The starting design was a 119-residue nanobody that sat against its target, an MmcQ/YjbR family DNA-binding protein from Bacteroidota, using all three of its binding loops, or CDRs. Every structure and binding effect described here was predicted by computer, and none was measured in the lab.

The target: MDVFYSPYLNFLRQTVEHLPAVTEKLCFETPAFYVNDKLFARIREDGETLVINTEERDKWIEEDPDTFYITDHYLKSKYMLISLSSVKQVTLKELLTRAWKNRAPKKLLKLFEENNE

The starting nanobody: DVQLVESGGGLVQAGGSLRLSCAASGFTVSSFAMYWGRQAPGKGREWVSGIFNIGDVTAYAKSVKGRFTISRDNAKNTLYLQMNNLKPEDTALYYCARPVTGTNRNYYWGQGTQVTVSS

This is the structural model for those sequences.
């Protein structure tokens, strides 16, 4: 029984459905997306904030600190927060794909790249 | 520079219709989630409807679903609320809102426009 609601959840699910081996589980009682049991994105309990794995956090925060940010909790991690109420759809799709790539094992990455050649 | 200016309120008989407008300046309405809220005398603020920047999703409070329709006109940078089959309990000050994003969880909102539904 799904009691969590976010106007963004269906978009997130649709975006990640083309990525190999994605599973959706609860993390801190909200939906979270994993590849090979490694978290790459989760929506927070407010239904409006996305936690996402990224290698380019400082770049995104510099470009738009109102949309992309961290709190002290994430300071020593490879995660960034996204305000879903102001992020561009194209940018969000790109970030989700990159987050998946950051967490996917090499064999899945190879299959993904071969299928997209 | 963010400004939100509501208009279109008034006195209407139960069962009637009104269309509210929210003219925005200082930002592009299509780039943000936008909301309508209302506040009846002596009550707290109530979320009424939202139109979202991702997927063009709309959502409504149970009390207005099927009767109210949120929309926007990107060329006019304006948010609308079409209110049909109005009831006396819809009487309230209606305001539009845009979230302040990032770590500051607050809203930009306008002065509001009064809707009064007589029985």
């Amino acid at each position: 029984m799904d009691v969590f609601y976010s106007p963004y959840l269906n978009f997130l699910r649709q975006t990640v459905e083309h990525l190999p081996a994605v599973t959706e589980k609860l993390c801190f009682e909200t939906p979270a997306f994993y590849v090979n049991d490694k978290l790459f994105a989760r929506i927070r309990e407010d239904g409006e904030t996305l936690v996402i794995n990224t290698e380019e956090r400082d770049k995104w925060i510099e470009e738009d600190p109102d949309t992309f940010y961290i709190t002290d909790h994430y300071l020593k991690s490879k995660y960034m927060l996204i305000s879903l109420s102001s992020v561009k759809q194209v940018t969000l799709k790109e970030l989700l794909t990159r987050a998946w790539k950051n967490r996917a094992p090499k064999k899945l990455l190879k299959l993904f790249e071969e299928n997209n050649e | 520079d963010v400004q939100l200016v509501e208009s279109g309120g008034g006195l209407v008989q139960a069962g009637g219709s009104l269309r509210l407008s929210c003219a925005a300046s200082g930002f592009t309405v299509s780039s943000f989630a936008m909301y309508w809220g209302r506040q009846a005398p002596g009550k707290g603020r109530e979320w009424v409807s939202g139109i979202f920047n991702i997927g063009d999703v709309t959502a409504y409070a149970k009390s207005v679903k099927g009767r109210f329709t949120i929309s926007r006109d990107n060329a006019k940078n304006t948010l609308y609320l079409q209110m049909n089959n109005l009831k006396p309990e819809d009487t309230a000050l209606y305001y539009c809102a845009r979230p302040v994003t990032g770590t500051n969880r607050n809203y930009y909102w306008g002065q509001g426009t009064q809707v009064t539904v007589s029985s």

Residues are numbered sequentially along each chain, not by an antibody scheme, and belong to the nanobody unless identified as the target's.

In CDR2, Phe52 and Ile54 lay on a largely hydrophobic patch around the target's Pro7, Tyr8 and Phe11, while Asn53 hydrogen-bonded to the target loop running from Leu84 to Val87. CDR1 met that same loop through Phe32 and Ala33. In CDR3, Thr101 and Gly102 lay by the target's Asp66 and Ser83, and Arg105 formed salt bridges with the target's Asp46 and Glu48.

## Arginine at 54

We begin with arginine in place of Ile54, a mutant predicted to bind far worse than the start. Isoleucine had nestled among the target's Tyr8, Phe11, Val87 and Gln89. With arginine, no reliable pose emerged, so we can only infer that a long, charged side chain suited this greasy site poorly.

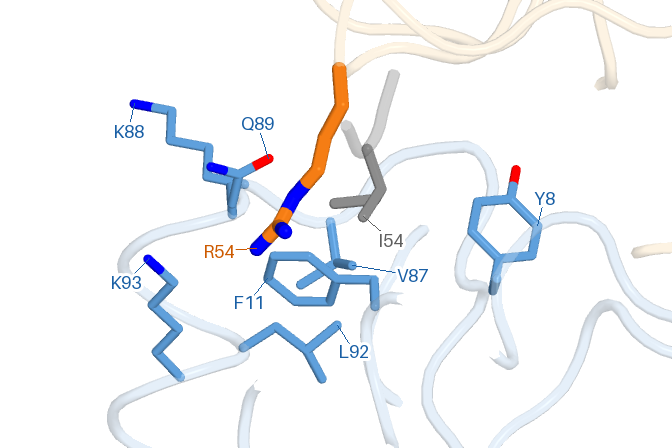
Arginine (orange) in place of Ile54 (gray), laid onto the starting pose, with target residues in blue, including Tyr8, Phe11, Val87 and Gln89. In every panel, a dashed line is a polar contact in that particular model; a bond that most other predictions lack is treated as absent in the text.

## Asparagine at 33

Asparagine in place of Ala33 also made predicted binding far worse. Alanine had rested against the target's Ser85, their backbones joined by a hydrogen bond. The mutant could not be placed with confidence, perhaps because so close an approach left little room for a larger side chain.

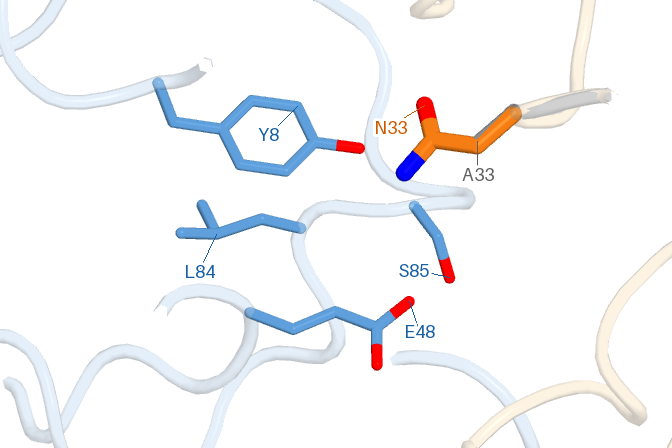
Asparagine in place of Ala33, overlaid on the starting pose beside the target's Tyr8, Glu48 and Ser85.

## Proline at 53

With proline in place of Asn53, the nanobody was predicted to bind far worse. Asparagine had hydrogen-bonded to the target's Tyr8 and to the backbone of its Leu84, Ser85 and Val87. Proline cannot donate hydrogen bonds and may also have distorted CDR2, though the mutant's pose was too uncertain to tell.

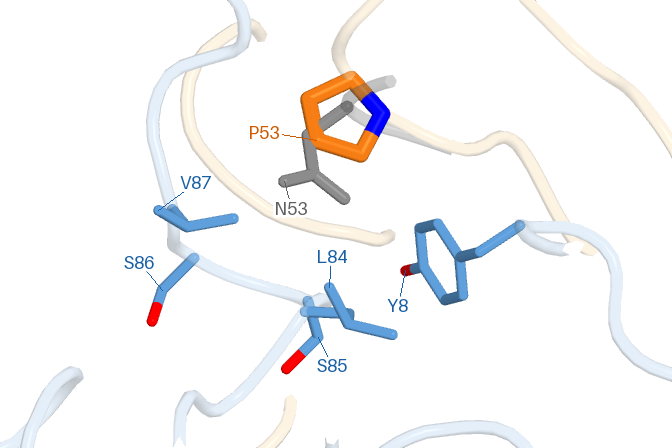
Proline in place of Asn53, set on the starting pose with the target's Tyr8 and Leu84 through Val87.

## Glutamine at 54

A mutant carrying glutamine in place of Ile54 was predicted to bind far worse. No convincing arrangement replaced isoleucine's fit against the target's Tyr8 and Phe11. Since glutamine is neutral, charge alone could not explain both results here, and lost hydrophobic packing seemed the likelier common cause.

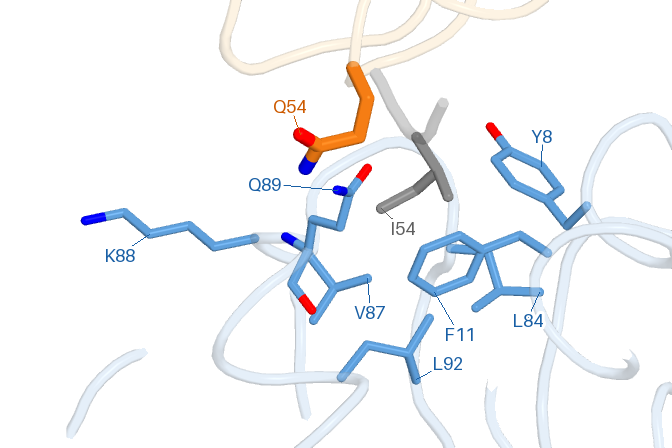
Glutamine in place of Ile54, laid onto the starting pose among the target's Tyr8, Phe11, Val87 and Gln89.

## Phenylalanine at 59

Predicted binding was much worse with phenylalanine in place of Ala59. Alanine had only grazed the target's Tyr5, and the mutant had no dependable pose, so the contacts explained little. There may simply have been no space for a ring.

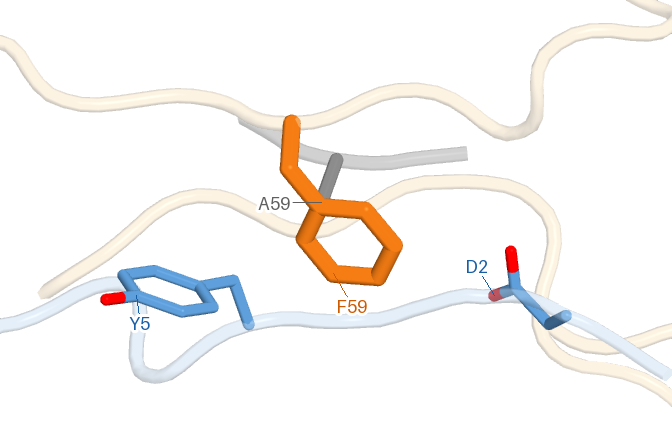
Phenylalanine in place of Ala59, with the target's Asp2 and Tyr5.

## Serine at 101

Serine in place of Thr101 was predicted to bind about as well as the start. It kept the hydrogen bond to the backbone of the target's Asp66 and leaned on that residue instead of the target's Ser83, while Gly102 lost its own backbone bond to the same aspartate. Threonine's methyl group apparently mattered little, but the mutation was not kept.

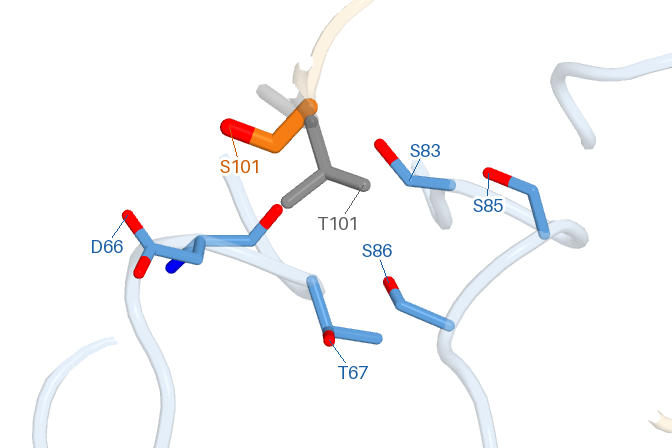
Serine in place of Thr101, near the target's Asp66 and Ser83.

## Leucine at 33

Leucine in place of Ala33 gave a mutant predicted to bind far worse. Where alanine had sat snugly on the target's Ser85, leucine yielded no trustworthy complex. A polar and a hydrophobic replacement had now fared alike, which pointed to size as the problem.

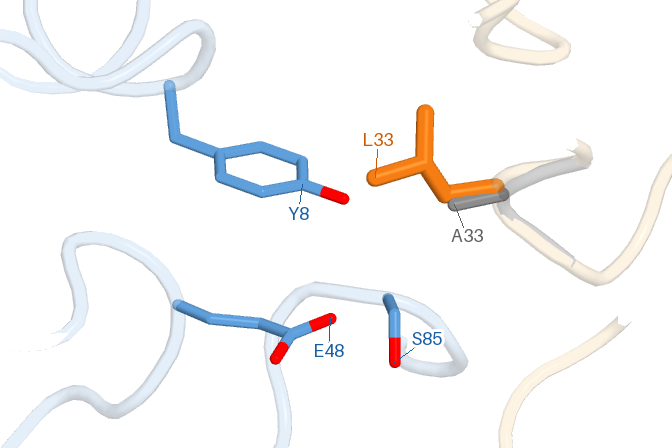
Leucine in place of Ala33, overlaid on the starting pose by the target's Tyr8, Glu48 and Ser85.

## Glutamine at 52

With glutamine in place of Phe52, predicted binding was again far worse. The ring had lain against the target's Pro7 and Tyr8, and without it the nanobody's position was unresolved. Proline and tyrosine both pack well on aromatic faces, which a flexible amide probably could not imitate.

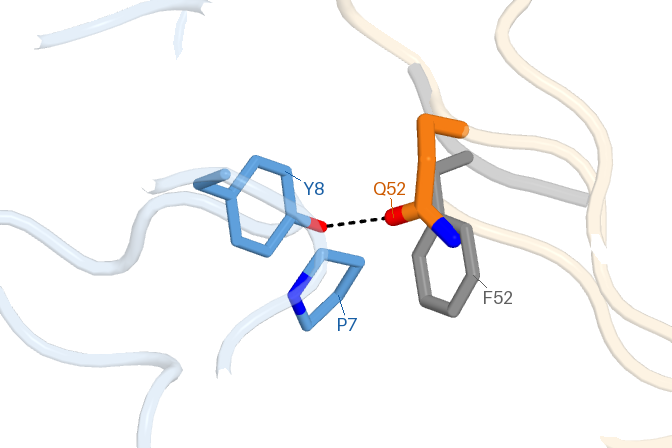
Glutamine in place of Phe52, with the target's Pro7 and Tyr8.

## Asparagine at 31

Asparagine in place of Ser31 left predicted binding essentially unchanged and was not carried forward. Both side chains merely brushed the target's Ser85 and Ser86, suggesting a rim position with little at stake in this swap.

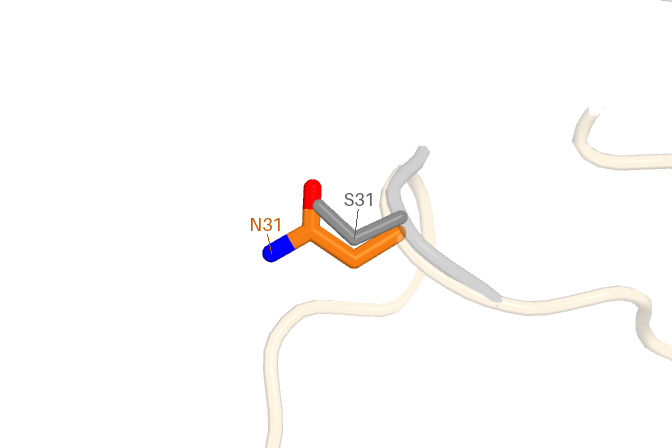
Asparagine in place of Ser31, with no target residue near enough to draw.

## Tyrosine at 101

The mutant with tyrosine in place of Thr101 was predicted to bind far worse. Threonine had bonded to the backbone of the target's Asp66 and touched its Ser83, whereas tyrosine left the pose in doubt. Given that serine had been tolerated, bulk was the likely difficulty.

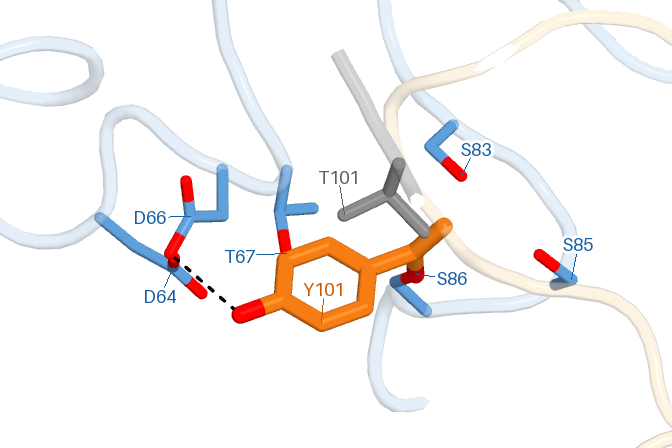
Tyrosine in place of Thr101, with the target's Asp66, Ser83 and Ser85.

## Methionine at 57

Methionine in place of Val57 was predicted to bind better. Valine had scarcely reached the target's Pro7, but methionine settled against it and against the target's Tyr8 and Phe11. Its longer, flexible, nonpolar chain presumably covered hydrophobic surface that valine had left open. This mutant replaced the start as the best design so far.

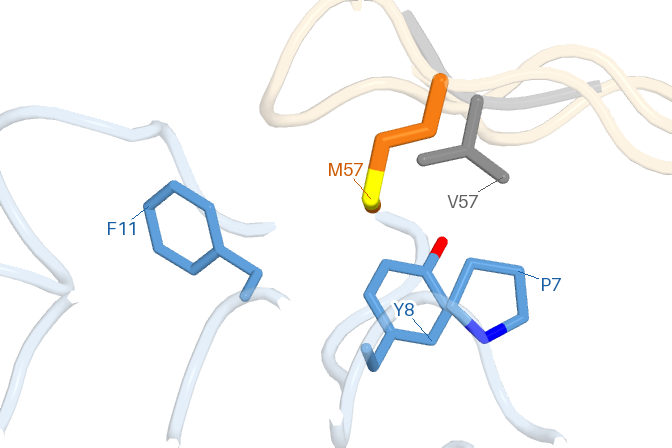
Methionine in place of Val57, beside the target's Pro7, Tyr8 and Phe11.

## Tyrosine at 52

Added to that design, tyrosine in place of Phe52 made predicted binding better still. Both rings lay on the target's Pro7 and Tyr8, and the hydroxyl showed no new hydrogen bond to the target, so the contacts did not explain the gain. The best design so far now carried Tyr52 and Met57.

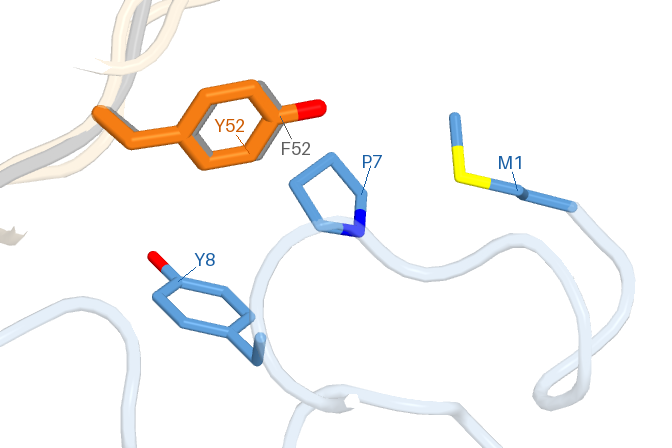
Tyrosine in place of Phe52, near the target's Met1, Pro7 and Tyr8.

## Tyrosine at 101, revisited

In this new background, tyrosine in place of Thr101 was predicted to bind worse than the best design so far. It gave up threonine's hydrogen bond and only skimmed the target's Asp66, Tyr69, Ser83 and Ser85. Nearby, Pro99 came away from the target's Ser85, and Gly102 and Thr103 lost their hold on the target's Tyr69. Although Met57 gained contact with the target's Tyr8, the large ring seemed to have pried part of CDR3 off the surface.

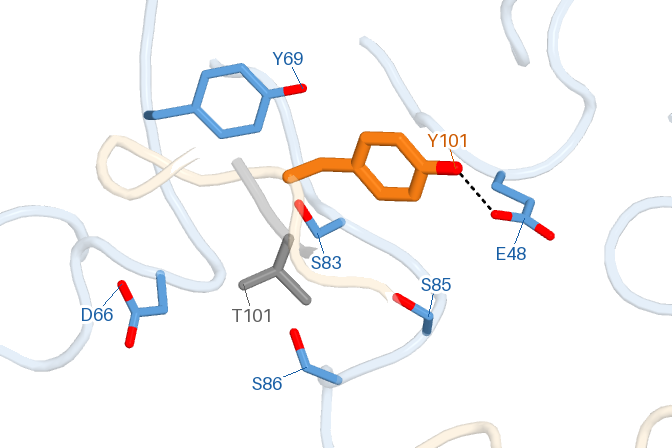
Tyrosine in place of Thr101, with the target's Asp66, Tyr69, Ser83 and Ser85.

## Valine at 52

Predicted binding became far worse with valine in place of Tyr52. The ring that had covered the target's Pro7 and Tyr8 was gone, and no credible pose remained. Taken with the glutamine result, this suggested a need for a broad aromatic face that a small hydrophobic group could not meet.

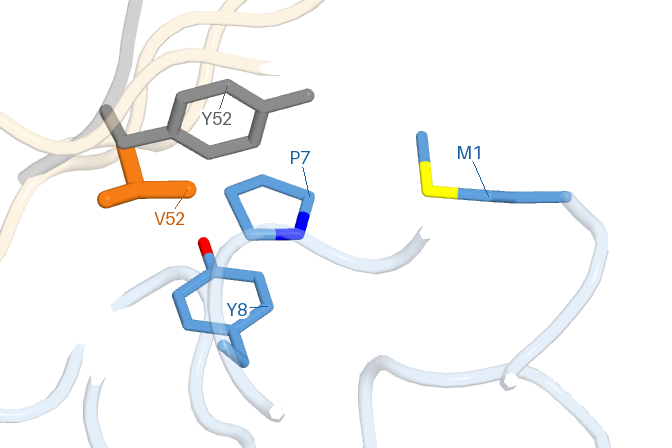
Valine in place of Tyr52, with the target's Met1, Pro7 and Tyr8.

## Valine at 53

Valine in place of Asn53 was likewise predicted to bind far worse. In the best design so far, asparagine hydrogen-bonded to the target's Tyr8 and to the backbone of its Leu84 and Val87. Valine's side chain can make no such bonds, and the mutant's placement was uncertain. Losing that polar network could account for both the valine and proline results.

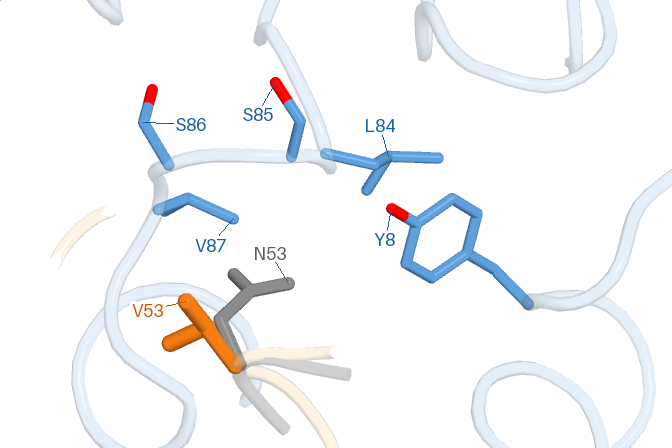
Valine in place of Asn53, with the target's Tyr8 and Leu84 through Val87.

## Glycine at 100

With glycine in place of Val100, the nanobody was predicted to bind better. Valine had made no consistent contact, and glycine only just reached the target's Ser85, but Tyr107 gained a hydrogen bond to the target's Glu48. The benefit may have been indirect, with glycine's flexible backbone letting CDR3 settle more comfortably. Gly100 joined Tyr52 and Met57 in the best design so far.

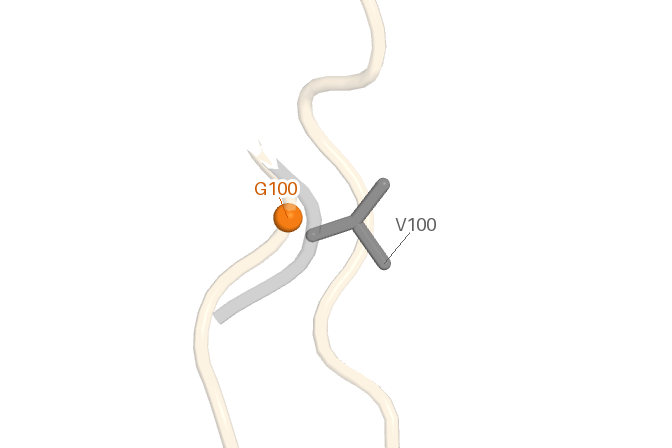
Glycine in place of Val100, with no target residue close enough to show.

## Serine at 57

Serine in place of Met57 produced a mutant predicted to bind worse. Methionine had rested on the target's Pro7 and Phe11, while serine made no lasting contact. Elsewhere, Trp47 parted from the target's Met1 and Thr101 stopped packing against the target's Asp66, although Asn53 and Ile54 picked up contacts with the target's Ser85 and Val87, respectively. Like valine, serine was probably too short to cover the patch.

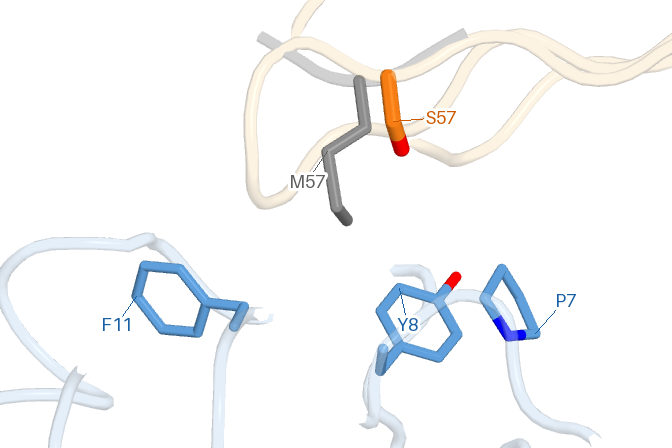
Serine in place of Met57, with the target's Pro7, Tyr8 and Phe11.

## Valine at 101

Valine in place of Thr101 made no appreciable difference to predicted binding, and threonine stayed. Valine, nearly the same shape, still fitted against the target's Asp66 and Ser83 but lacked the hydrogen bond to that aspartate's backbone. Alongside serine and tyrosine, it suggested that compactness mattered more here than the hydroxyl.

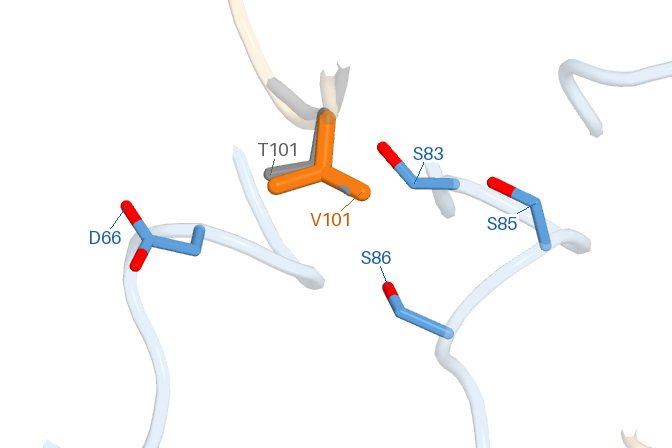
Valine in place of Thr101, near the target's Asp66 and Ser83.

## What this target wants

The best design overall carried tyrosine in place of Phe52, methionine in place of Val57 and glycine in place of Val100. It was predicted to bind far better than the start, with a confidently modelled interface.

Its sequence: DVQLVESGGGLVQAGGSLRLSCAASGFTVSSFAMYWGRQAPGKGREWVSGIYNIGDMTAYAKSVKGRFTISRDNAKNTLYLQMNNLKPEDTALYYCARPGTGTNRNYYWGQGTQVTVSS

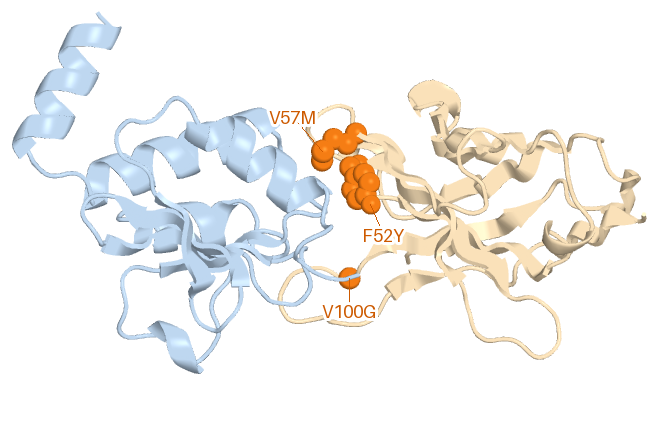
The whole final complex, with the target in pale blue, the nanobody in pale orange and the mutations at 52, 57 and 100 as orange spheres.

So what should we take away? The predictions favored covering the target's Pro7, Tyr8 and Phe11 with an aromatic ring at nanobody position 52, preferably tyrosine, a hydrophobic isoleucine at 54 and a long, nonpolar methionine at 57. Along the target's Leu84 to Val87 loop, they favored asparagine at 53 for hydrogen bonding and a small alanine at 33. In CDR3, they preferred glycine at 100 and a compact residue at 101. The final model also paired Arg105 with the target's Asp46, and Tyr35 and Tyr107 with the target's Glu48, though no mutant tested those positions.

The changes to avoid, on these predictions, were polar or charged side chains at 54, short ones at 57, loss of the ring at 52 or the amide at 53, and added bulk at 33, 59 or 101.